# Mutating a minibinder against an Arc family DNA-binding protein

The target was an Arc family DNA-binding protein.

Target sequence: MAETKNVTLRLPLDLAEWLTSNGESVNQAVISCAETMRRIRSVSTGELKGVFTENEWKFFADSLNGTVVNELFRCNVSALVAHCEDAERYDGAASKWGVDIVVLCEKIKSLKGANIDALYTRVESFWANLDNIDEWAKF

Starting minibinder: SPLISLLARELLKSAGFSEEEIDRRARAIANAKSLEEARKLAPGFYRDFRKKMGDSASEDIRLIVFQWLSQILYEAEKRLQ

The two are predicted to dock like this:
């Protein structure tokens, strides 16, 4: 159950109009702005180094899609685990890389919030390095 | 999200994409006829953006374009499933 706090804001008119220009409420827009700024600032991937094996990184690369990226953005660990389990169940995707899906999912469940943010950043770097997955996976 | 969409489009224009190309590529992802097509088009567009930007933008700012394209991909995946 998520805790919330009611606040009252006074915004310049042009900013308020800009925030809602795509049909979102002011509340939705402010939450999205704040979460975006928090996520995209001061994110470090260094603590994630060595947490997953090269083959586990290749499994992530092979299994990544828009659903996974957005669950990482929301820090939804249980949805990420479910996605990985489904990829193995229906496609044998972890077995393809010699990855033990049970071990991998326990690693994912043990990630702290900052490591989830780092994983999100790692996925962005994969999209940028599509032709060099072997080098990307050496992390 | 109005922040993500607005900023992503501005960053793409700053990188040299025209409004017409941005709209065309976003629509191609959104209207993809298969999961395979959508999952090729979204990272492809992102990679082209990164090639044009090089290292000139901070990594934090680049995540705005990444998130916008992943949201488009997510919605396309929901429609195709």
């Amino acid at each position: 159950m998520a805790e919330t706090k009611n606040v009252t804001l006074r915004l310049p008119l042009d900013l308020a109009e800009w925030l809602t220009s795509n049909g979102e409420s002011v509340n939705q827009a402010v939450i999205s702005c704040a979460e975006t700024m928090r996520r995209i600032r001061s994110v470090s991937t260094g603590e994630l180094k060595g947490v997953f094996t090269e083959n586990e990184w290749k499994f992530f690369a092979d299994s990544l899609n828009g659903t996974v990226v957005n669950e990482l953005f929301r820090c939804n660990v249980s949805a990420l685990v479910a996605h990985c389990e489904d990829a193995e169940r229906y496609d044998g995707a972890a077995s393809k890389w010699g990855v033990d899906i049970v071990v991998l999912c326990e690693k994912i469940k043990s990630l702290k919030g900052a490591n989830i943010d780092a994983l999100y950043t790692r996925v962005e770097s994969f999209w940028a390095n599509l032709d060099n997955i072997d080098e990307w996976a050496k992390f | 999200s109005p922040l993500i969409s607005l900023l992503a489009r501005e960053l793409l224009k700053s990188a040299g994409f025209s409004e017409e190309e941005i709209d065309r590529r976003a629509r191609a992802i959104a209207n993809a006829k298969s999961l395979e097509e959508a999952r090729k088009l979204a990272p492809g567009f992102y990679r082209d953006f990164r090639k044009k930007m090089g290292d000139s933008a901070s990594e934090d700012i680049r995540l705005i374009v990444f998130q916008w394209l992943s949201q488009i991909l997510y919605e396309a995946e929901k429609r195709l499933q």

All structures and effects described here were predicted by computer, and none was measured experimentally.

## Leu63Met

Leu63, in the binder's fourth helix, lay against the target's Ile40 and Glu124. Methionine was computed to be strongly unfavorable relative to the starting design, which remained the reference, the best design so far. No reliable complex emerged. In this background, the longer, more flexible side chain may have fitted less well.

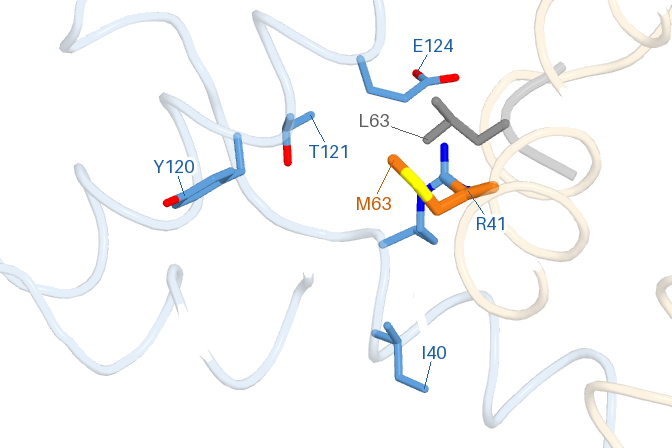
Leu63Met, with the old side chain in gray, the new one in orange, and target residues including Ile40 and Glu124 in blue. These views use one predicted model apiece and draw its polar contacts as dashes; a bond that most other predictions lack is treated as absent in the text.

## Ile4Trp/Arg39Ser/Arg47Asn/Leu63Glu

The binder's Ile4 touched target Thr36, Arg39 touched Asn65, Arg47 met Leu130 and paired with Asp131, and Leu63 contacted Ile40 and Glu124. Replacing all four was expected to reduce affinity sharply. The binding mode became uncertain, perhaps because a salt bridge was removed and an acid placed beside target Glu124.

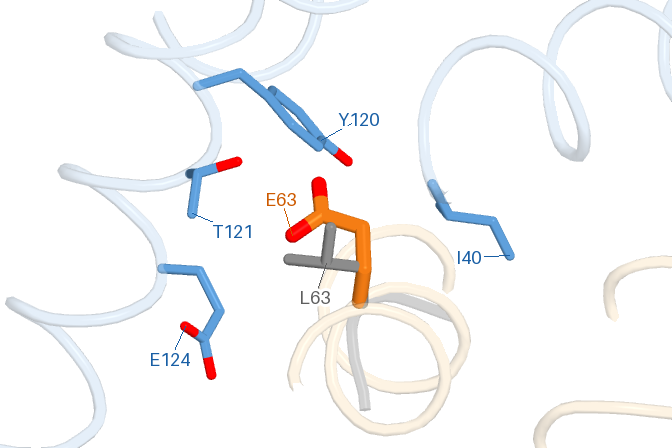
Leu63Glu, overlaid on the reference pose near target Ile40 and Glu124.

## Ser70His

Ser70, midway along the binder's fourth helix, rested on target Val69. Histidine proved highly unfavorable in the calculation, with no dependable placement of the binder. The ring probably needed more room than this site offered.

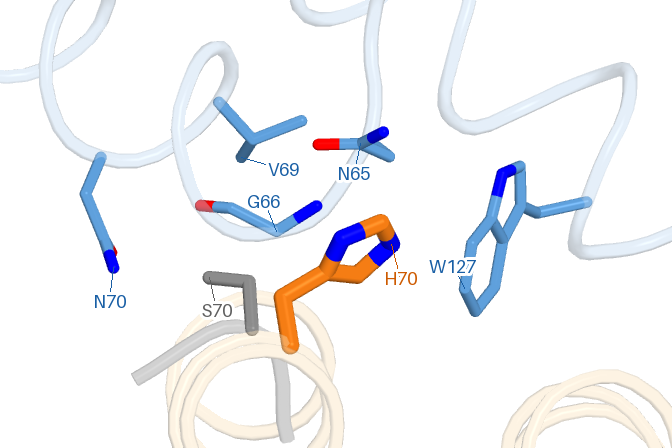
Ser70His near target Val69, Asn70 and Trp127.

## Ala15Ile/Arg50Tyr/Leu63His/Ile64Leu

On the binder, Ala15 made no lasting contact, while Arg50 paired with target Glu124 and touched Ala128. Leu63 and Ile64 shared target Ile40, with Leu63 also reaching Glu124. A large reduction in affinity was expected for this design, which did not dock convincingly. The missing Arg50 charge and altered packing around Ile40 were both plausible causes.

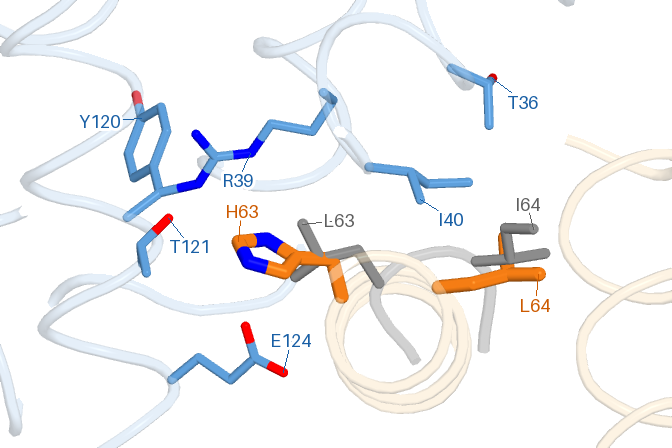
Leu63His and Ile64Leu near target Ile40, Tyr120 and Glu124.

## Ala26Ile/Glu75Asn

Neither Ala26, in the binder's second helix, nor Glu75, in its fourth, consistently touched the target. The pair was computed to be strongly favorable and became the reference. The new residues also stayed off the interface, so their contacts offered no explanation. An indirect effect on the binder's fold or charge was possible, through either mutation or both.

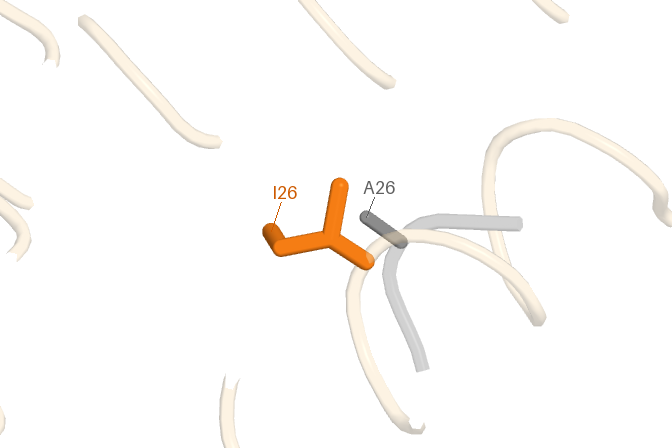
Ala26Ile, with no target residue close enough to be drawn.

## Ala42Arg

Ala42, in the binder's third helix, sat against target Trp127. Arginine was expected to reduce affinity greatly, and the complex was no longer well defined. A methyl group lets a helix approach an indole closely, and the long, charged replacement probably obstructed that approach.

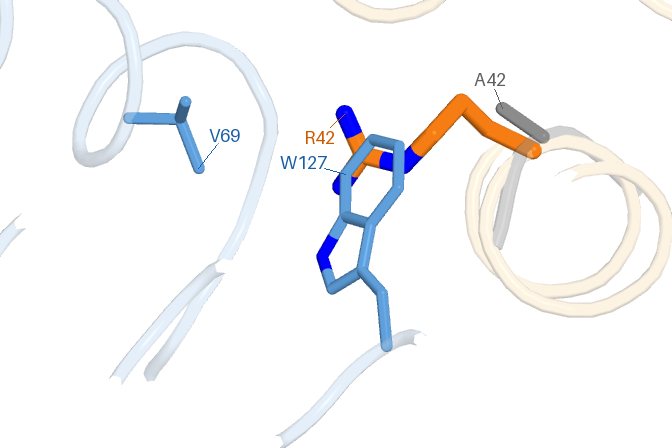
Ala42Arg, overlaid on the reference pose beside target Val69 and Trp127.

## Phe66Leu

The binder's Phe66 nestled among target Val69, Tyr120, Val123, Glu124 and Trp127. The calculation found leucine very unfavorable and yielded no trustworthy pose. Hydrophobicity alone seemed insufficient, since this pocket probably required the size and flat shape of a phenyl ring.

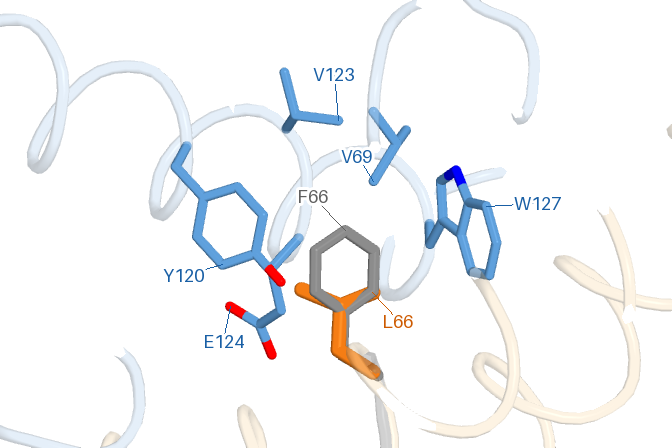
Phe66Leu, overlaid on the reference pose among target Val69, Tyr120, Val123 and Trp127.

## Arg62Asn/Tyr74Asn

In the reference, binder Arg62 formed a salt bridge with target Glu124, and Tyr74 covered target Gly66 and Thr67. With asparagine at both positions, expected affinity was much reduced. The binder found no clear docking position, possibly for want of the charge, the broad aromatic surface, or both.

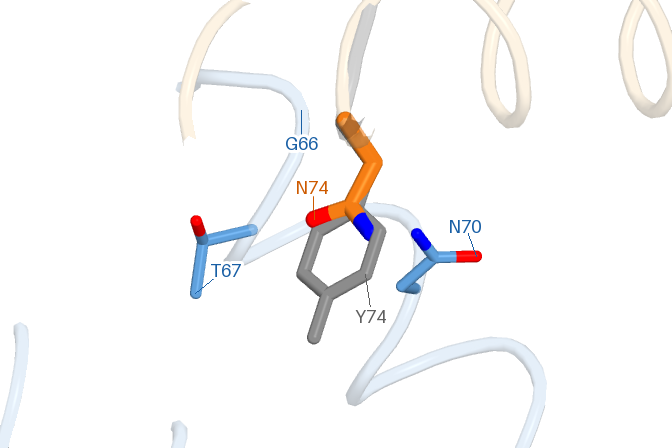
Tyr74Asn, overlaid on the reference pose beside target Gly66, Thr67 and Asn70.

## Ser70Met

Here the binder's Ser70, which contacted target Val69, became methionine. This was computed to be markedly unfavorable. Met70 kept Val69 and reached Trp127, but binder Ser1 lost its hydrogen bond to target Ser32, and binder Asp60 lost both its Ile40 contact and a hydrogen bond to Ser42. As with histidine, extra bulk seemed poorly accommodated, perhaps nudging the binder out of place.

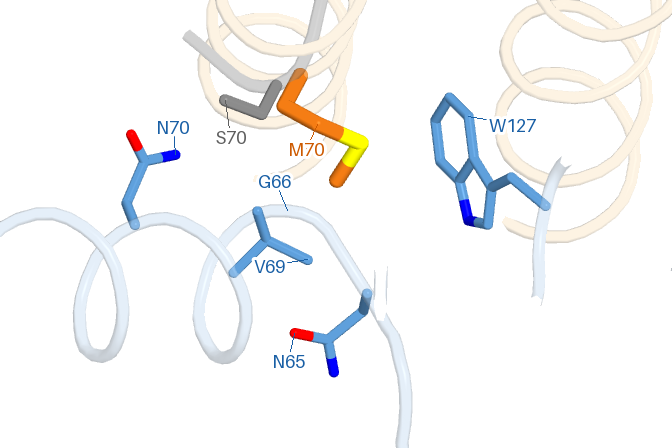
Ser70Met near target Val69 and Trp127.

## Pro2Lys/Ser5Leu/Arg39His/Asp60Trp

The binder's Pro2 touched target Leu19, Ser5 grazed Asn22, and Arg39 met Asn65. Its Asp60 lay along target Ile40 and Arg41 and hydrogen-bonded to Ser42. Together the mutations were expected to reduce affinity substantially, and no credible complex formed. Tryptophan could hardly have reproduced the carboxylate's bonds to that loop, though the other mutations may have contributed.

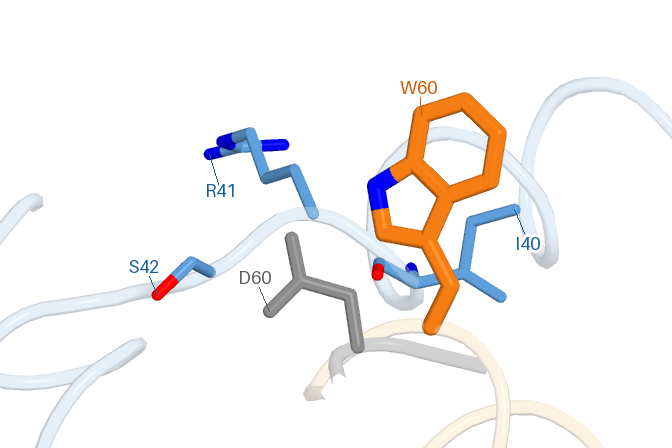
Asp60Trp, overlaid on the reference pose beside target Ile40, Arg41 and Ser42.

## Pro43Leu/Tyr46Phe

In the binder's third helix, Pro43 contacted target Trp127 and Leu130, while Tyr46 hydrogen-bonded to Glu124 and leaned on Trp127 and Ala128. The double mutation was computed to be very unfavorable, leaving the pose unresolved. Phenylalanine lacked the hydroxyl for that bond, and leucine may have disturbed proline's compact fit.

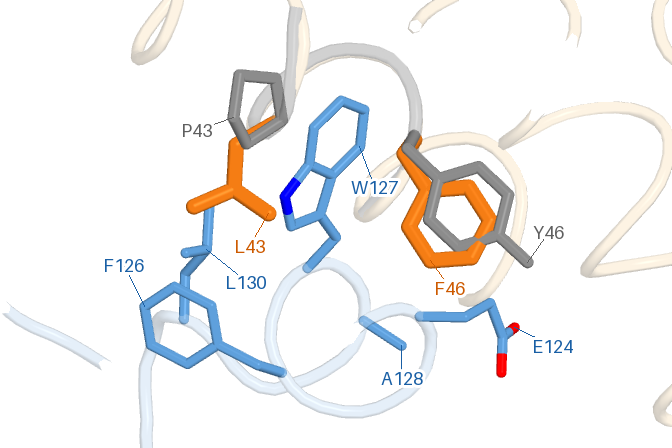
Pro43Leu and Tyr46Phe, overlaid on the reference pose near target Glu124, Trp127 and Leu130.

## Leu6Glu/Arg50Gln/Ile61Gln/Phe66Tyr

Binder Leu6 rested on target Trp18, Arg50 paired with Glu124, Ile61 brushed Ile40, and Phe66 filled the pocket beside Trp127. Expected affinity was steeply reduced, and the interface could not be modelled with confidence. Three nonpolar side chains had gained polar groups and a salt bridge partner was gone, so no single cause could be assigned.

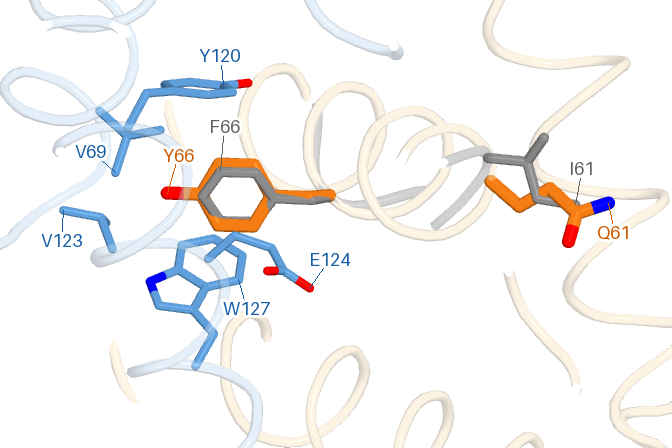
Ile61Gln and Phe66Tyr, overlaid on the reference pose with target Val69, Tyr120, Val123 and Trp127.

## Leu3Phe/Arg47Met/Asp60Gly/Leu63Thr

The binder's Leu3 contacted target Trp18 and Cys33, Arg47 touched Leu130, Asp60 bonded to Ser42, and Leu63 met Glu124. This combination came out strongly unfavorable in the calculation, without a settled binding mode. Glycine and threonine may have weakened the fourth helix while removing side-chain contacts.

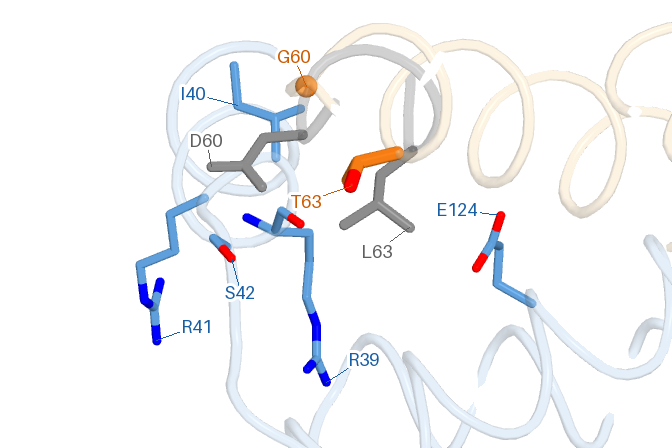
Asp60Gly and Leu63Thr, overlaid on the reference pose near target Ile40, Ser42 and Glu124.

## Arg47Leu

Binder Arg47 lay against target Leu130 in the reference. Leucine alone was expected to reduce affinity considerably, and the docking became unreliable. Although the contact was with a hydrophobic residue, arginine's reach and its charge near target Asp131, its salt bridge partner in the starting design, probably mattered.

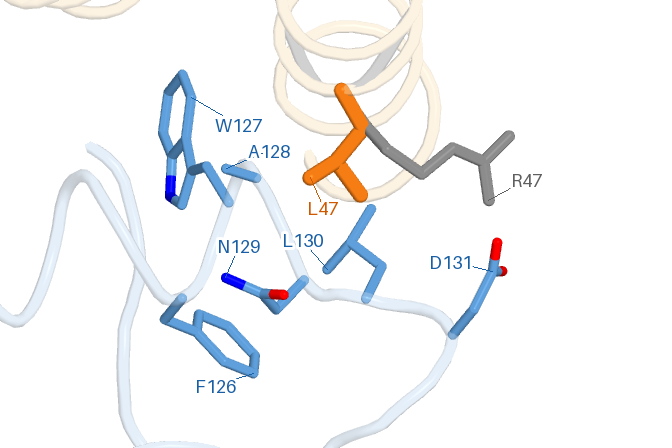
Arg47Leu, overlaid on the reference pose near target Leu130 and Asp131.

## Pro43Phe

The binder's Pro43 was tucked against target Trp127 and Leu130. Phenylalanine was computed to be highly unfavorable and gave no convincing complex. This suggested that the site needed proline's small footprint or its backbone constraint.

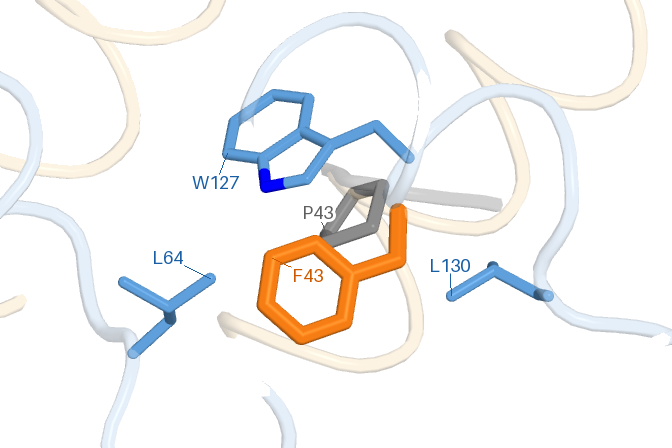
Pro43Phe, overlaid on the reference pose near target Leu64, Trp127 and Leu130.

## Pro43Tyr/Phe66Asp

Binder Pro43 and Phe66 both touched target Trp127, with Phe66 also contacting Val69, Tyr120, Val123 and Glu124. A major reduction in affinity was expected, and the binder's position was left uncertain. Tyrosine again enlarged position 43, while aspartate would have put a charge in a largely nonpolar pocket beside Glu124. Either might have sufficed.

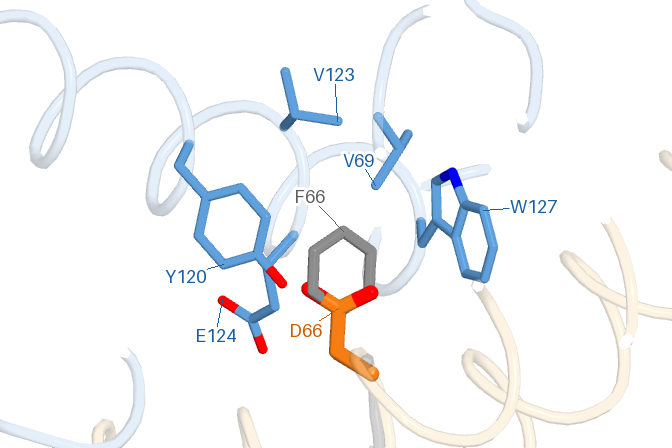
Phe66Asp, overlaid on the reference pose among target Val69, Tyr120, Glu124 and Trp127.

## Gln67His

Gln67, on the binder's fourth helix, touched target Phe73 and hydrogen-bonded to Tyr120. Histidine was expected to enhance affinity, and this design became the reference. His67 kept the Phe73 contact without the Tyr120 bond, and binder Ser1 and Asp60 lost hydrogen bonds to target Ser32 and Ser42. The contacts did not readily explain the gain, although a ring may have suited Phe73 better than an amide.

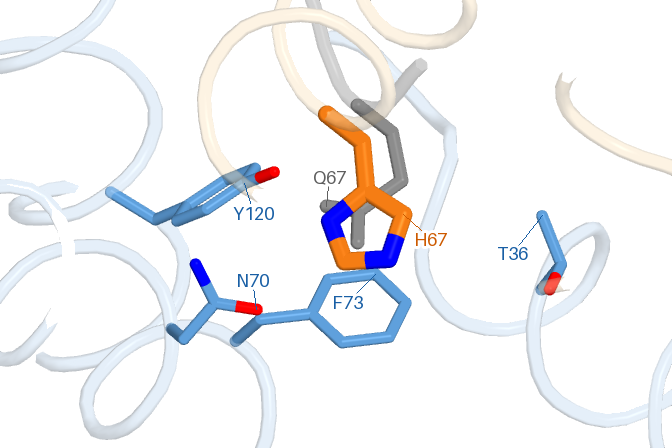
Gln67His near target Thr36, Asn70, Phe73 and Tyr120.

## Leu63Met/His67Phe/Trp68Phe/Tyr74Phe

In the reference, binder Leu63 contacted target Ile40, Arg41 and Glu124, and His67 touched Phe73. Binder Trp68 had no persistent partner, and Tyr74 covered target Gly66, Thr67 and Asn70. The set was computed to be favorable and was carried forward.

Phe67 retained target Phe73 and added Thr36 and Ile40, while Met63 now met Ser42, Tyr120 and Glu124. Phe74 kept the tyrosine's contacts, Phe68 stayed off the interface, and binder Ser70 lost target Val69. Broader nonpolar packing at 67 was a plausible, though unisolated, cause. Leu63Met had been strongly unfavorable alone in the starting design, so it either suited its new surroundings or was outweighed by the other mutations.

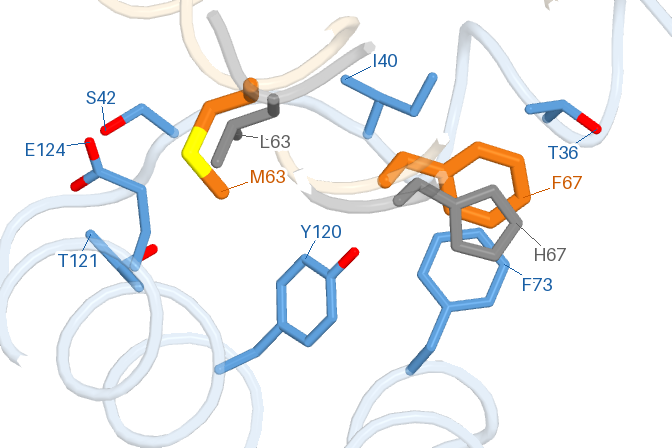
Leu63Met and His67Phe near target Thr36, Ile40, Ser42, Phe73 and Tyr120.

## What the target wants from a binder

The best design carried Ala26Ile/Leu63Met/Gln67Phe/Trp68Phe/Tyr74Phe/Glu75Asn. Its complex was confidently predicted, and it was computed to be far more favorable than the start.

Final sequence: SPLISLLARELLKSAGFSEEEIDRRIRAIANAKSLEEARKLAPGFYRDFRKKMGDSASEDIRMIVFFFLSQILFNAEKRLQ

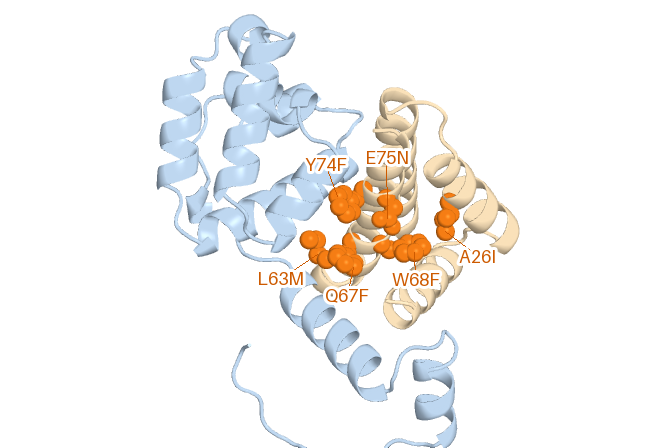
The final complex, with the target in pale blue, the binder in pale orange and the mutated side chains as orange spheres.

The predictions favored a nonpolar center on the binder's fourth helix: phenylalanine at 66 in the pocket beside target Trp127, a ring at 67 against Phe73, and an aromatic residue at 74 over Gly66 and Thr67. Near Trp127, they favored keeping binder Ala42, Pro43 and Ser70 compact. Binder Leu3, Ile4 and Leu6 extended the nonpolar surface toward target Trp18, Cys33 and Thr36, although none was tested alone.

Around this center, the favored designs kept binder Tyr46 and Arg50 at target Glu124, Arg47 near Asp131, Asp60 at the Ser42 loop, and Glu77 bonded to the backbone of Gly66 and Thr67. Only Arg47 among these was tested singly.

The predictions argued against bulk at binder positions 42, 43 and 70, a smaller residue at 66, and leucine in place of Arg47. Position 63 took leucine or, in the final context, methionine, whereas every design with a polar residue there fared poorly.